# Side-chain swaps in a nanobody against 50S ribosomal protein L29

Target sequence, 50S ribosomal protein L29 from Acidobacteriota: MAFMGGSAYAMANSLTDGYILPSPVNLKRLTTEELRELQFEVEKLLRDLRGIIPDQADSLALQKRNQRLMRLQQALSVIASFASLRARGRA

Starting nanobody sequence: QVQLQESGGGLVQAGGSLRLSCAASGSVSGNSTMTWYRQAPGKQREWVATMFPGGGTLYASSVEGRFTLSRDNAKNTVYLQMNSLKPEDTAVYYCNLLEGGVQYWGQGTQVTVSS

Folding the sequences together gives this model.
């Protein structure tokens, strides 16, 4: 099992919380299929998080939500770039 | 289809505790985001707390430190442990499951905190 945390969704959650950073080192250990699974879970978390609407007056909860959104967006970008490089034989 | 059943509501004195359960039946445990909302009479529905797949959590500031989410994946159940309850926590608590952009709602469970 190459996923950090034991599953694609566990790894995606760790990326969301900032426990691990999206990087070629962390992604290199995943097979092409595992990378697709991770991308799917990150996309799902991003969609779900966008659907959570804290009270507009709750600035701390909004800040925490926005930080997770930013981490997921970054993770998705890195995963997509890494998958593209691998498909062209450069990763 | 997913069906949600809340339980654990009731009447409790201020300072007391309750544990709410949200049991999901049908497809998928562990891949769903589960959220608690609450609604007091005459007020808009208020987000309370969310548990993401893999166990990450986010809480409204009004409940952080007093409420704790946990999950039993074998039972497809998320729990909301509510401690140090206040009269302003009185509401119907609804559980919500997000699966692939689709929301499923429970029927709600009443929580009443008396002073």
């Amino acid at each position: 099992m190459a996923f950090m945390g034991g599953s694609a969704y566990a790894m995606a959650n760790s990326l969301t919380d900032g426990y691990i950073l999206p990087s070629p080192v962390n992604l290199k250990r995943l097979t092409t299929e595992e990378l697709r699974e991770l991308q799917f879970e990150v996309e799902k978390l991003l969609r779900d998080l966008r659907g959570i609407i804290p009270d507009q007056a709750d600035s701390l909860a909004l800040q925490k939500r926005n930080q997770r959104l930013m981490r997921l967006q970054q993770a998705l970008s890195v995963i997509a770039s890494f998958a593209s490089l691998r498909a062209r034989g450069r990763a | 289809q997913v069906q949600l059943q809340e339980s654990g509501g009731g009447l409790v004195q201020a300072g007391g505790s309750l544990r709410l359960s949200c049991a999901a039946s049908g497809s998928v445990s562990g891949n769903s985001t589960m959220t608690w909302y609450r609604q007091a009479p005459g007020k808009q529905r208020e987000w309370v707390a969310t548990m993401f797949p893999g166990g990450g959590t986010l809480y409204a500031s009004s409940v952080e430190g007093r409420f704790t989410l946990s999950r039993d994946n074998a039972k497809n159940t998320v729990y909301l442990q509510m401690n140090s309850l206040k009269p302003e926590d009185t509401a119907v608590y609804y559980c919500n499951l997000l699966e692939g952009g689709v929301q499923y709602w429970g029927q709600g469970t009443q929580v009443t905190v008396s002073s």

The site is mostly helical. At the start, the binder's CDR2 covers the target's L45, L49 and I52 and reaches toward K64, R65 and R68. CDR1 and CDR3 meet the target's D48, while the framework touches a target loop carrying I52, P54 and D58.

All structures and effects on binding here come from prediction, and none has been measured in a laboratory. Residues are numbered sequentially along each chain, without an antibody numbering scheme. Each design makes swaps in the binder and is compared with the parent sequence, the best found up to that point.

## N to D at position 31, G to F at position 54

What happens when CDR1 gains an acid and CDR2 an aromatic ring?

Result: The design scores below the parent sequence. Previously, the binder's N31 made a backbone hydrogen bond to the target's K44, and G54 grazed the target's Y9 and N13. The new complex cannot be placed reliably, so neither swap can be singled out.

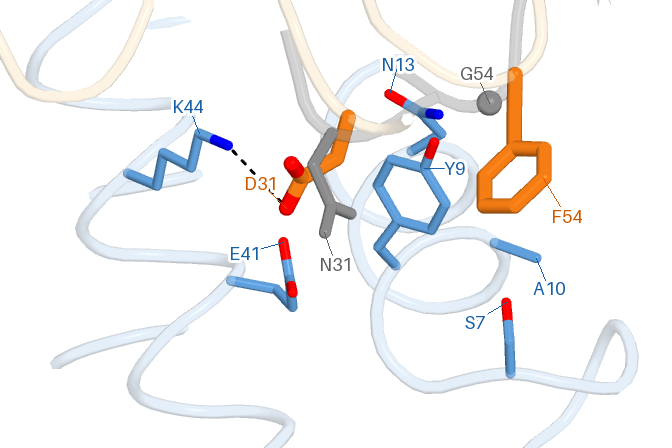
N to D at position 31 and G to F at position 54 near the target's Y9, N13 and K44, with old side chains gray, new ones orange and target residues blue. The close-ups each come from a single predicted structure, whose polar contacts are dashed; the text counts only contacts that most of the models share.

## G to K at position 30, L to K at position 98

How does the binder fare with a new lysine in both CDR1 and CDR3?

Result: It scores above the parent sequence, and both swaps are kept. Position 30 still only brushes the target's Y9. K98 lies against the target's D48, as leucine did, and also reaches G51; a positive charge plausibly suits that acidic neighbor. The binder's G100 gains backbone hydrogen bonds to the target's R47 and D48, while its N31, T33 and T57 each lose a hydrogen bond. The credit belongs to the pair.

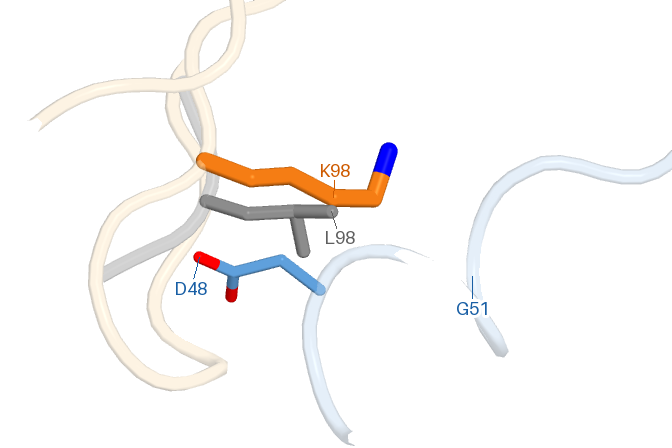
L to K at position 98 beside the target's D48 and G51.

## G to Q at position 54, G to R at position 100

What follows when glycines in CDR2 and CDR3 take long polar side chains?

Result: The score falls far below that of the parent sequence. G54 lay at the edge of the target's N13, and G100 bonded through its backbone to the target's R47 and D48. No dependable structure emerges, though an arginine near R47 could face crowding or repulsion.

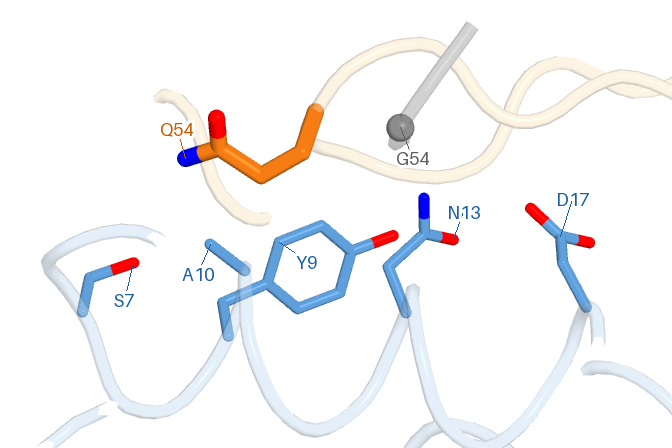
G to Q at position 54 near the target's Y9, N13 and D17.

## G to N at position 54, G to R at position 100

How does a shorter amide in CDR2 do with the same CDR3 arginine?

Result: This design also scores far below the parent sequence, again without a trustworthy arrangement. The shared R100 is a natural suspect, but both designs also put an amide at position 54, so the cause stays open.

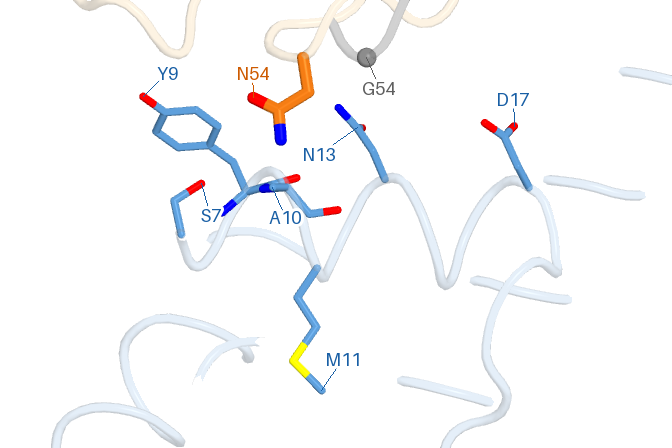
G to N at position 54 near the target's Y9, A10 and N13.

## P to S at position 53, G to T at position 54

What do two small hydroxyl side chains do in CDR2?

Result: The design scores far above the parent sequence and replaces it. The binder shifts on the target. P53 rested on the target's Y9 and L45, whereas S53 leans on K44. T54 takes over the contacts with Y9 and L45 and forms backbone and side-chain hydrogen bonds with the target's N13, which glycine hardly reached. The binder's T33 also regains its bond to the target's D48.

Threonine's methyl and hydroxyl seem suited to this mixed surface, although removing proline may also help the loop settle.

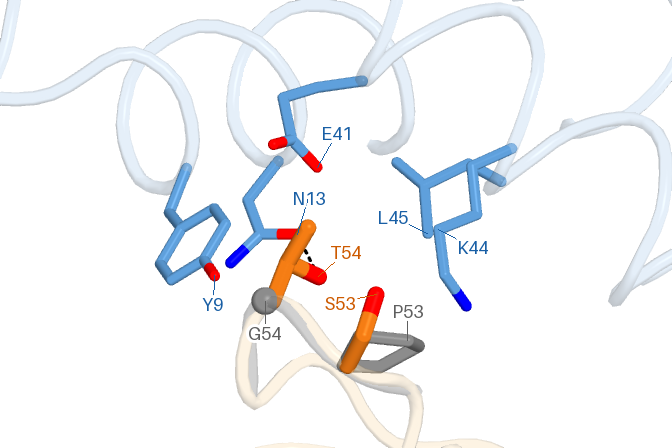
P to S at position 53 and G to T at position 54 near the target's Y9, N13, K44 and L45, with the old binder overlaid on the new pose.

## T to K at position 33, T to Q at position 35

What happens when two CDR1 threonines become longer residues?

Result: The pair scores far below the parent sequence. T33 touched and hydrogen-bonded to the target's D48, while T35 had no consistent partner. Lysine might complement the acid yet be too long for the space, but the predicted placement is too uncertain to tell.

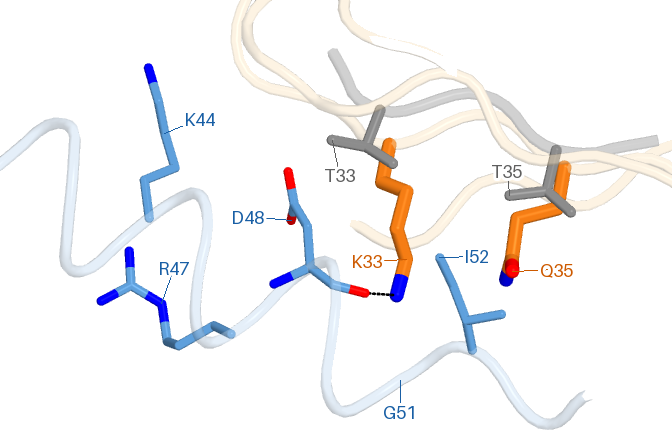
T to K at position 33 and T to Q at position 35 near the target's K44, D48 and I52.

## N to S at position 31, F to I at position 52

How do smaller side chains in CDR1 and CDR2 compare?

Result: They score far below the parent sequence. The binder's F52 spanned the target's L45, D48, L49 and I52; isoleucine reaches only D48 and L49. S31 gains contact and a backbone hydrogen bond with the target's K44, but the binder's T54 loses its backbone bond to the target's N13. Poorer coverage of the hydrophobic patch is a likely cause, though the swaps are not separated.

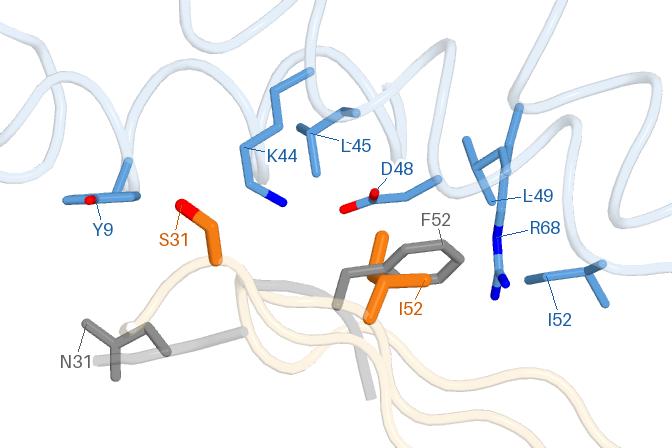
F to I at position 52 and N to S at position 31 near the target's K44, L45, L49 and I52.

## F to W at position 52, G to T at position 56

What comes of enlarging two CDR2 residues?

Result: The score drops far below that of the parent sequence, and no convincing complex is predicted. Tryptophan may overfill the space phenylalanine occupied between the target's L45, L49 and I52. Threonine, replacing a glycine that skimmed the target's N13, could also be responsible.

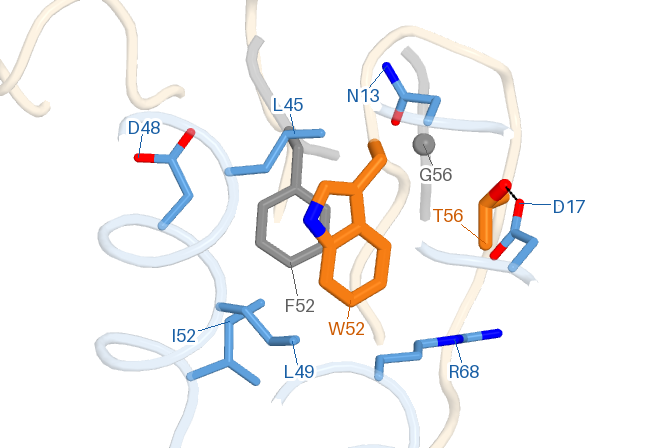
F to W at position 52 and G to T at position 56 near the target's N13, L45, L49 and I52.

## Y to F at position 59

Does removing a hydroxyl from CDR2 matter?

Result: The design scores level with the parent sequence, which stays. Either ring makes only glancing contact with the target's A61, so the hydroxyl appears to contribute little.

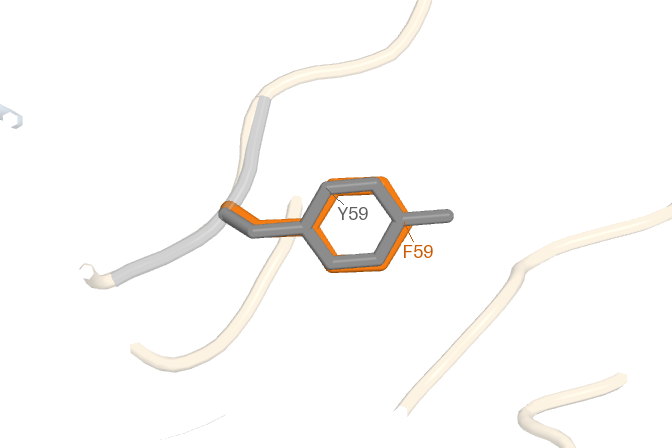
Y to F at position 59, with no target residue close enough to be drawn.

## G to L at position 56

What does a hydrophobic side chain do in place of this CDR2 glycine?

Result: It scores above the parent sequence and is carried forward. Glycine scarcely met the target's N13, while leucine nestles against N13, T16 and R68. Even polar residues offer carbon surfaces, and covering them probably outweighs the lost salt bridge between the binder's E64 and the target's K64.

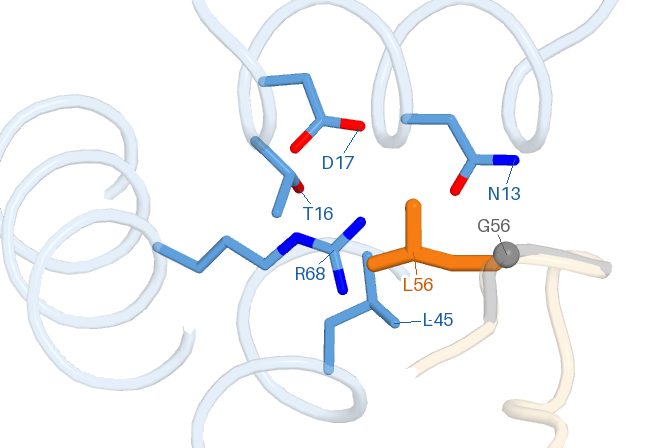
G to L at position 56 among the target's N13, T16 and R68.

## T to V at position 54

What happens when this CDR2 side chain keeps its shape but trades its hydroxyl for a methyl?

Result: The design scores far below the parent sequence. Valine keeps the backbone hydrogen bond to the target's N13 but loses the side-chain bond and the contacts with Y9 and L45. The binder's N31 and S53 lose contacts too. This single swap suggests that the hydroxyl helps seat the whole loop.

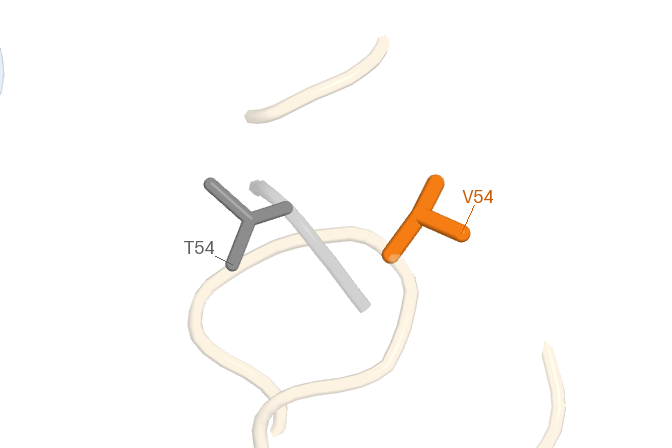
T to V at position 54, with the old binder overlaid on the new pose and no target residue close enough to be drawn.

## L to M at position 58, Q to E at position 103

How do a flexible CDR2 side chain and a CDR3 acid fare together?

Result: They score about even with the parent sequence and are not kept. Leucine touched the target's K64, while methionine turns to L49 and I52. Position 103 has no lasting contact either way. The binder's E64 recovers its salt bridge, but K98 loses the one it makes with the target's D48 in the parent sequence, perhaps an even trade.

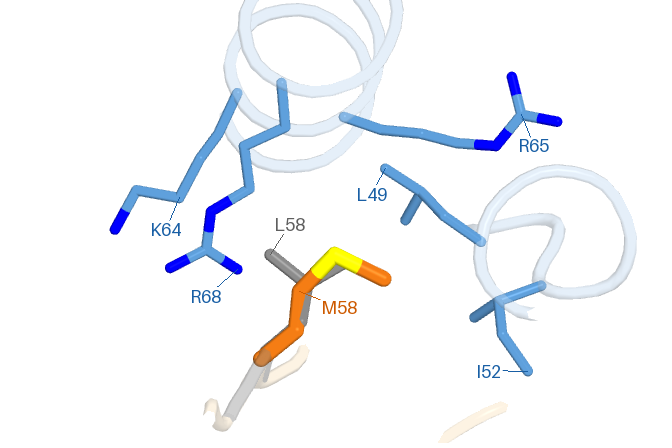
L to M at position 58 near the target's L49, I52 and K64.

## T to Y at position 54

What if the hydroxyl at this CDR2 position sits on an aromatic ring?

Result: The score lands far below that of the parent sequence. Tyrosine retains contact with the target's Y9 and the backbone bond to N13, but loses L45 and the side-chain bond to N13. Taken with valine, this suggests that the site needs a hydroxyl close to the backbone.

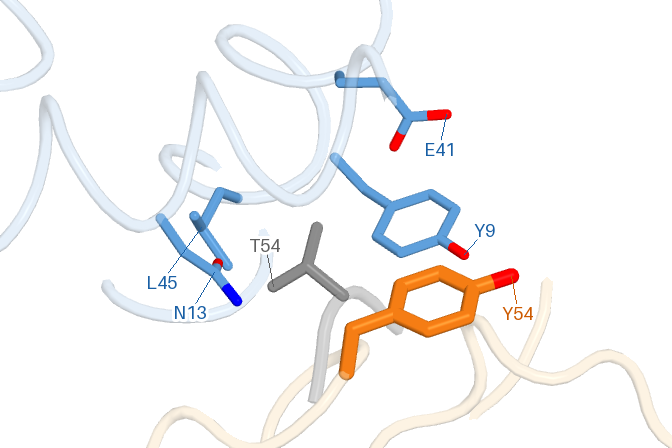
T to Y at position 54 near the target's Y9, N13 and L45.

## L to D at position 56

How does an acid compare with leucine at this CDR2 position?

Result: Aspartate scores far below the parent sequence. It forms a salt bridge with the target's R68 but gives up leucine's snug fit against N13, T16 and R68. The binder's T54 also loses both hydrogen bonds to N13, and K98 loses its salt bridge. One new charge pair apparently cannot repay these losses.

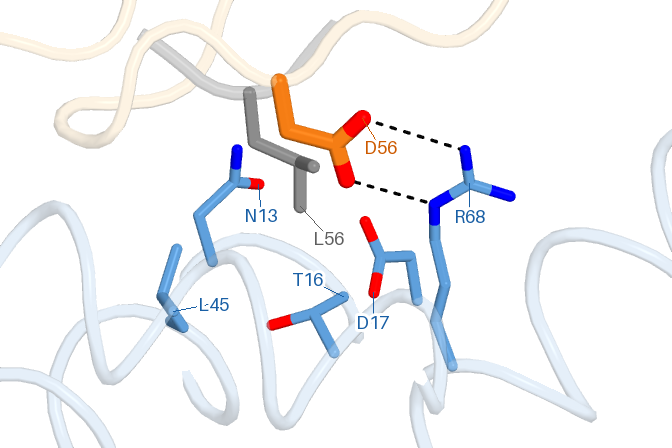
L to D at position 56 near the target's N13, T16 and R68.

## N to T at position 31, L to Q at position 58

What do a CDR1 threonine and a CDR2 glutamine change?

Result: The design scores on a par with the parent sequence, which remains. Position 31 exchanges a hydrogen bond to the target's Y9 for contact and a backbone bond with K44. Q58 leaves the target's K64 and only skirts I52, P54, R65 and R68. The binder's T33 moves from the target's D48 to I52, so these contacts seem able to rearrange at little net cost.

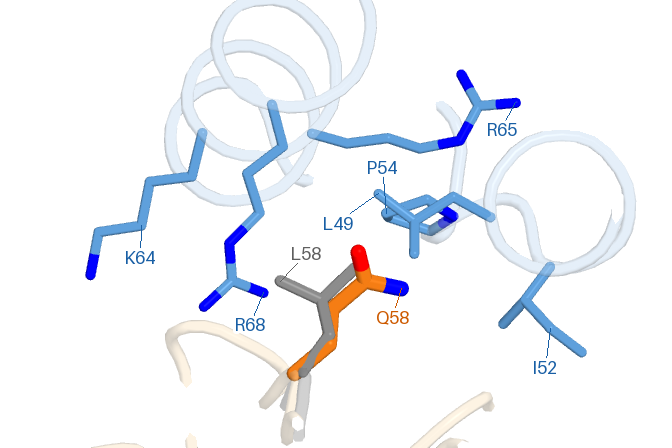
L to Q at position 58 near the target's I52, P54, R65 and R68.

## L to M at position 58

What does this CDR2 methionine do alone?

Result: It scores about the same as the parent sequence and is set aside. Contact again moves from the target's K64 to L49 and I52, with no predicted benefit from the more hydrophobic partners.

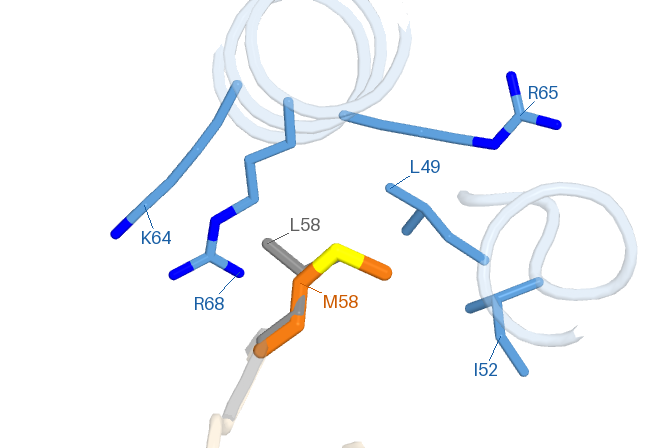
L to M at position 58 beside the target's L49, I52 and K64.

## T to H at position 33, F to R at position 52

How does the binder respond to a CDR1 histidine and a CDR2 arginine?

Result: The pair scores below the parent sequence. The binder shifts, and H33 loses threonine's hydrogen bond to the target's D48. R52 forms a salt bridge with D48 and bonds to the backbone of the target's D48 and G51, but leaves L45 and L49. As with isoleucine, uncovering part of the hydrophobic patch may be costly, though histidine could share the blame.

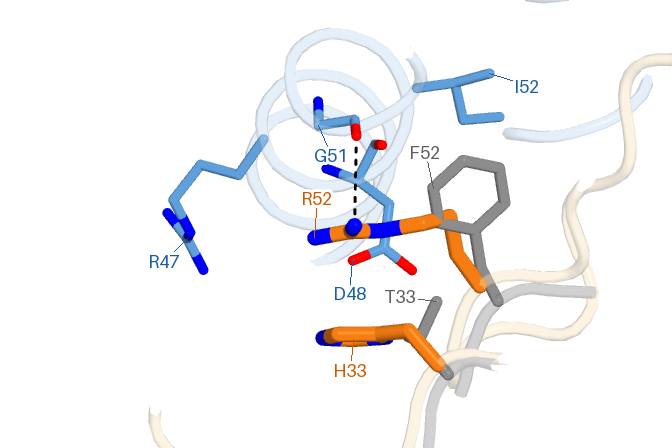
F to R at position 52 and T to H at position 33 near the target's D48, G51 and I52, with the old binder overlaid on the new pose.

## T to S at position 50, S to H at position 53

What happens when one CDR2 residue shrinks and another grows?

Result: The design scores even with the parent sequence and is not adopted. S50 touches the target's I52 as threonine did. H53 keeps serine's contact with the target's K44, adds Y9 and L45, and hydrogen-bonds to E41. The binder's T33 and K98 both lose interactions with the target's D48, possibly cancelling those gains.

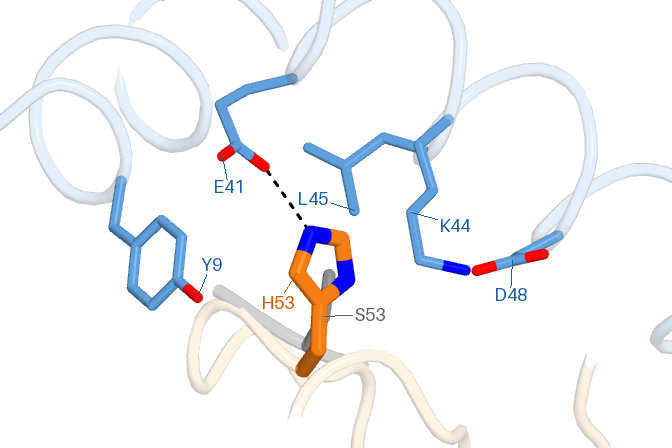
S to H at position 53 near the target's Y9, E41, K44 and L45.

## L to W at position 58

What does a large aromatic ring do at this CDR2 position?

Result: Tryptophan scores level with the parent sequence, which is retained. It trades the target's K64 for L49, I52, P54, A61 and R65, while the binder's T57 loses its backbone hydrogen bond to the target's R68. Broader contact brings no predicted gain at this apparently tolerant position.

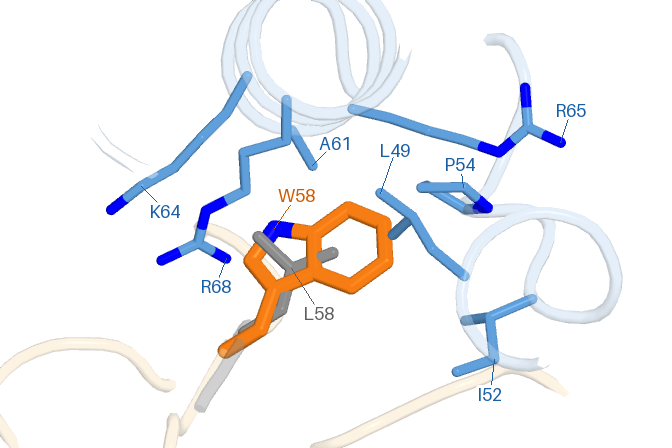
L to W at position 58 near the target's L49, I52, P54, A61 and R65.

## The best design and what the target wants

The best design carries G to K at position 30, P to S at position 53, G to T at position 54, G to L at position 56 and L to K at position 98. It scores far above the starting nanobody, and its interface is predicted with confidence.

Final sequence: QVQLQESGGGLVQAGGSLRLSCAASGSVSKNSTMTWYRQAPGKQREWVATMFSTGLTLYASSVEGRFTLSRDNAKNTVYLQMNSLKPEDTAVYYCNLKEGGVQYWGQGTQVTVSS

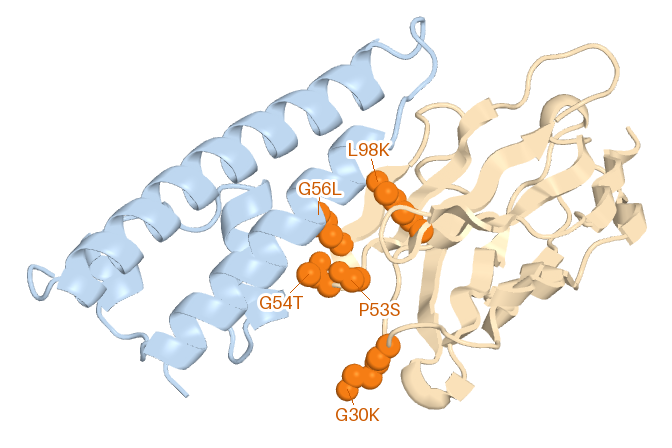
The whole final complex, with the target pale blue, the binder pale orange and side chains that differ from the start as orange spheres.

The predictions favor an interface centered on CDR2. Single swaps give the clearest evidence: position 54 needs threonine's short reach and hydroxyl to meet the target's Y9, N13 and L45, and position 56 prefers hydrophobic leucine against the target's N13, T16 and R68.

Paired swaps more tentatively support phenylalanine at position 52, covering the target's L45, L49 and I52, with a compact threonine at position 33 and lysine at position 98 facing the target's D48. The binder's W47, T50 and S61 keep their original contacts with the target's loop. Positions 58 and 59 tolerate the swaps tried without improving.

The predictions argue against valine or tyrosine at position 54 and aspartate at position 56, and, less certainly, against replacing the binder's F52 or T33 or putting arginine at position 100. An added salt bridge or a wider footprint is not enough to raise predicted binding when it displaces contacts that already fit.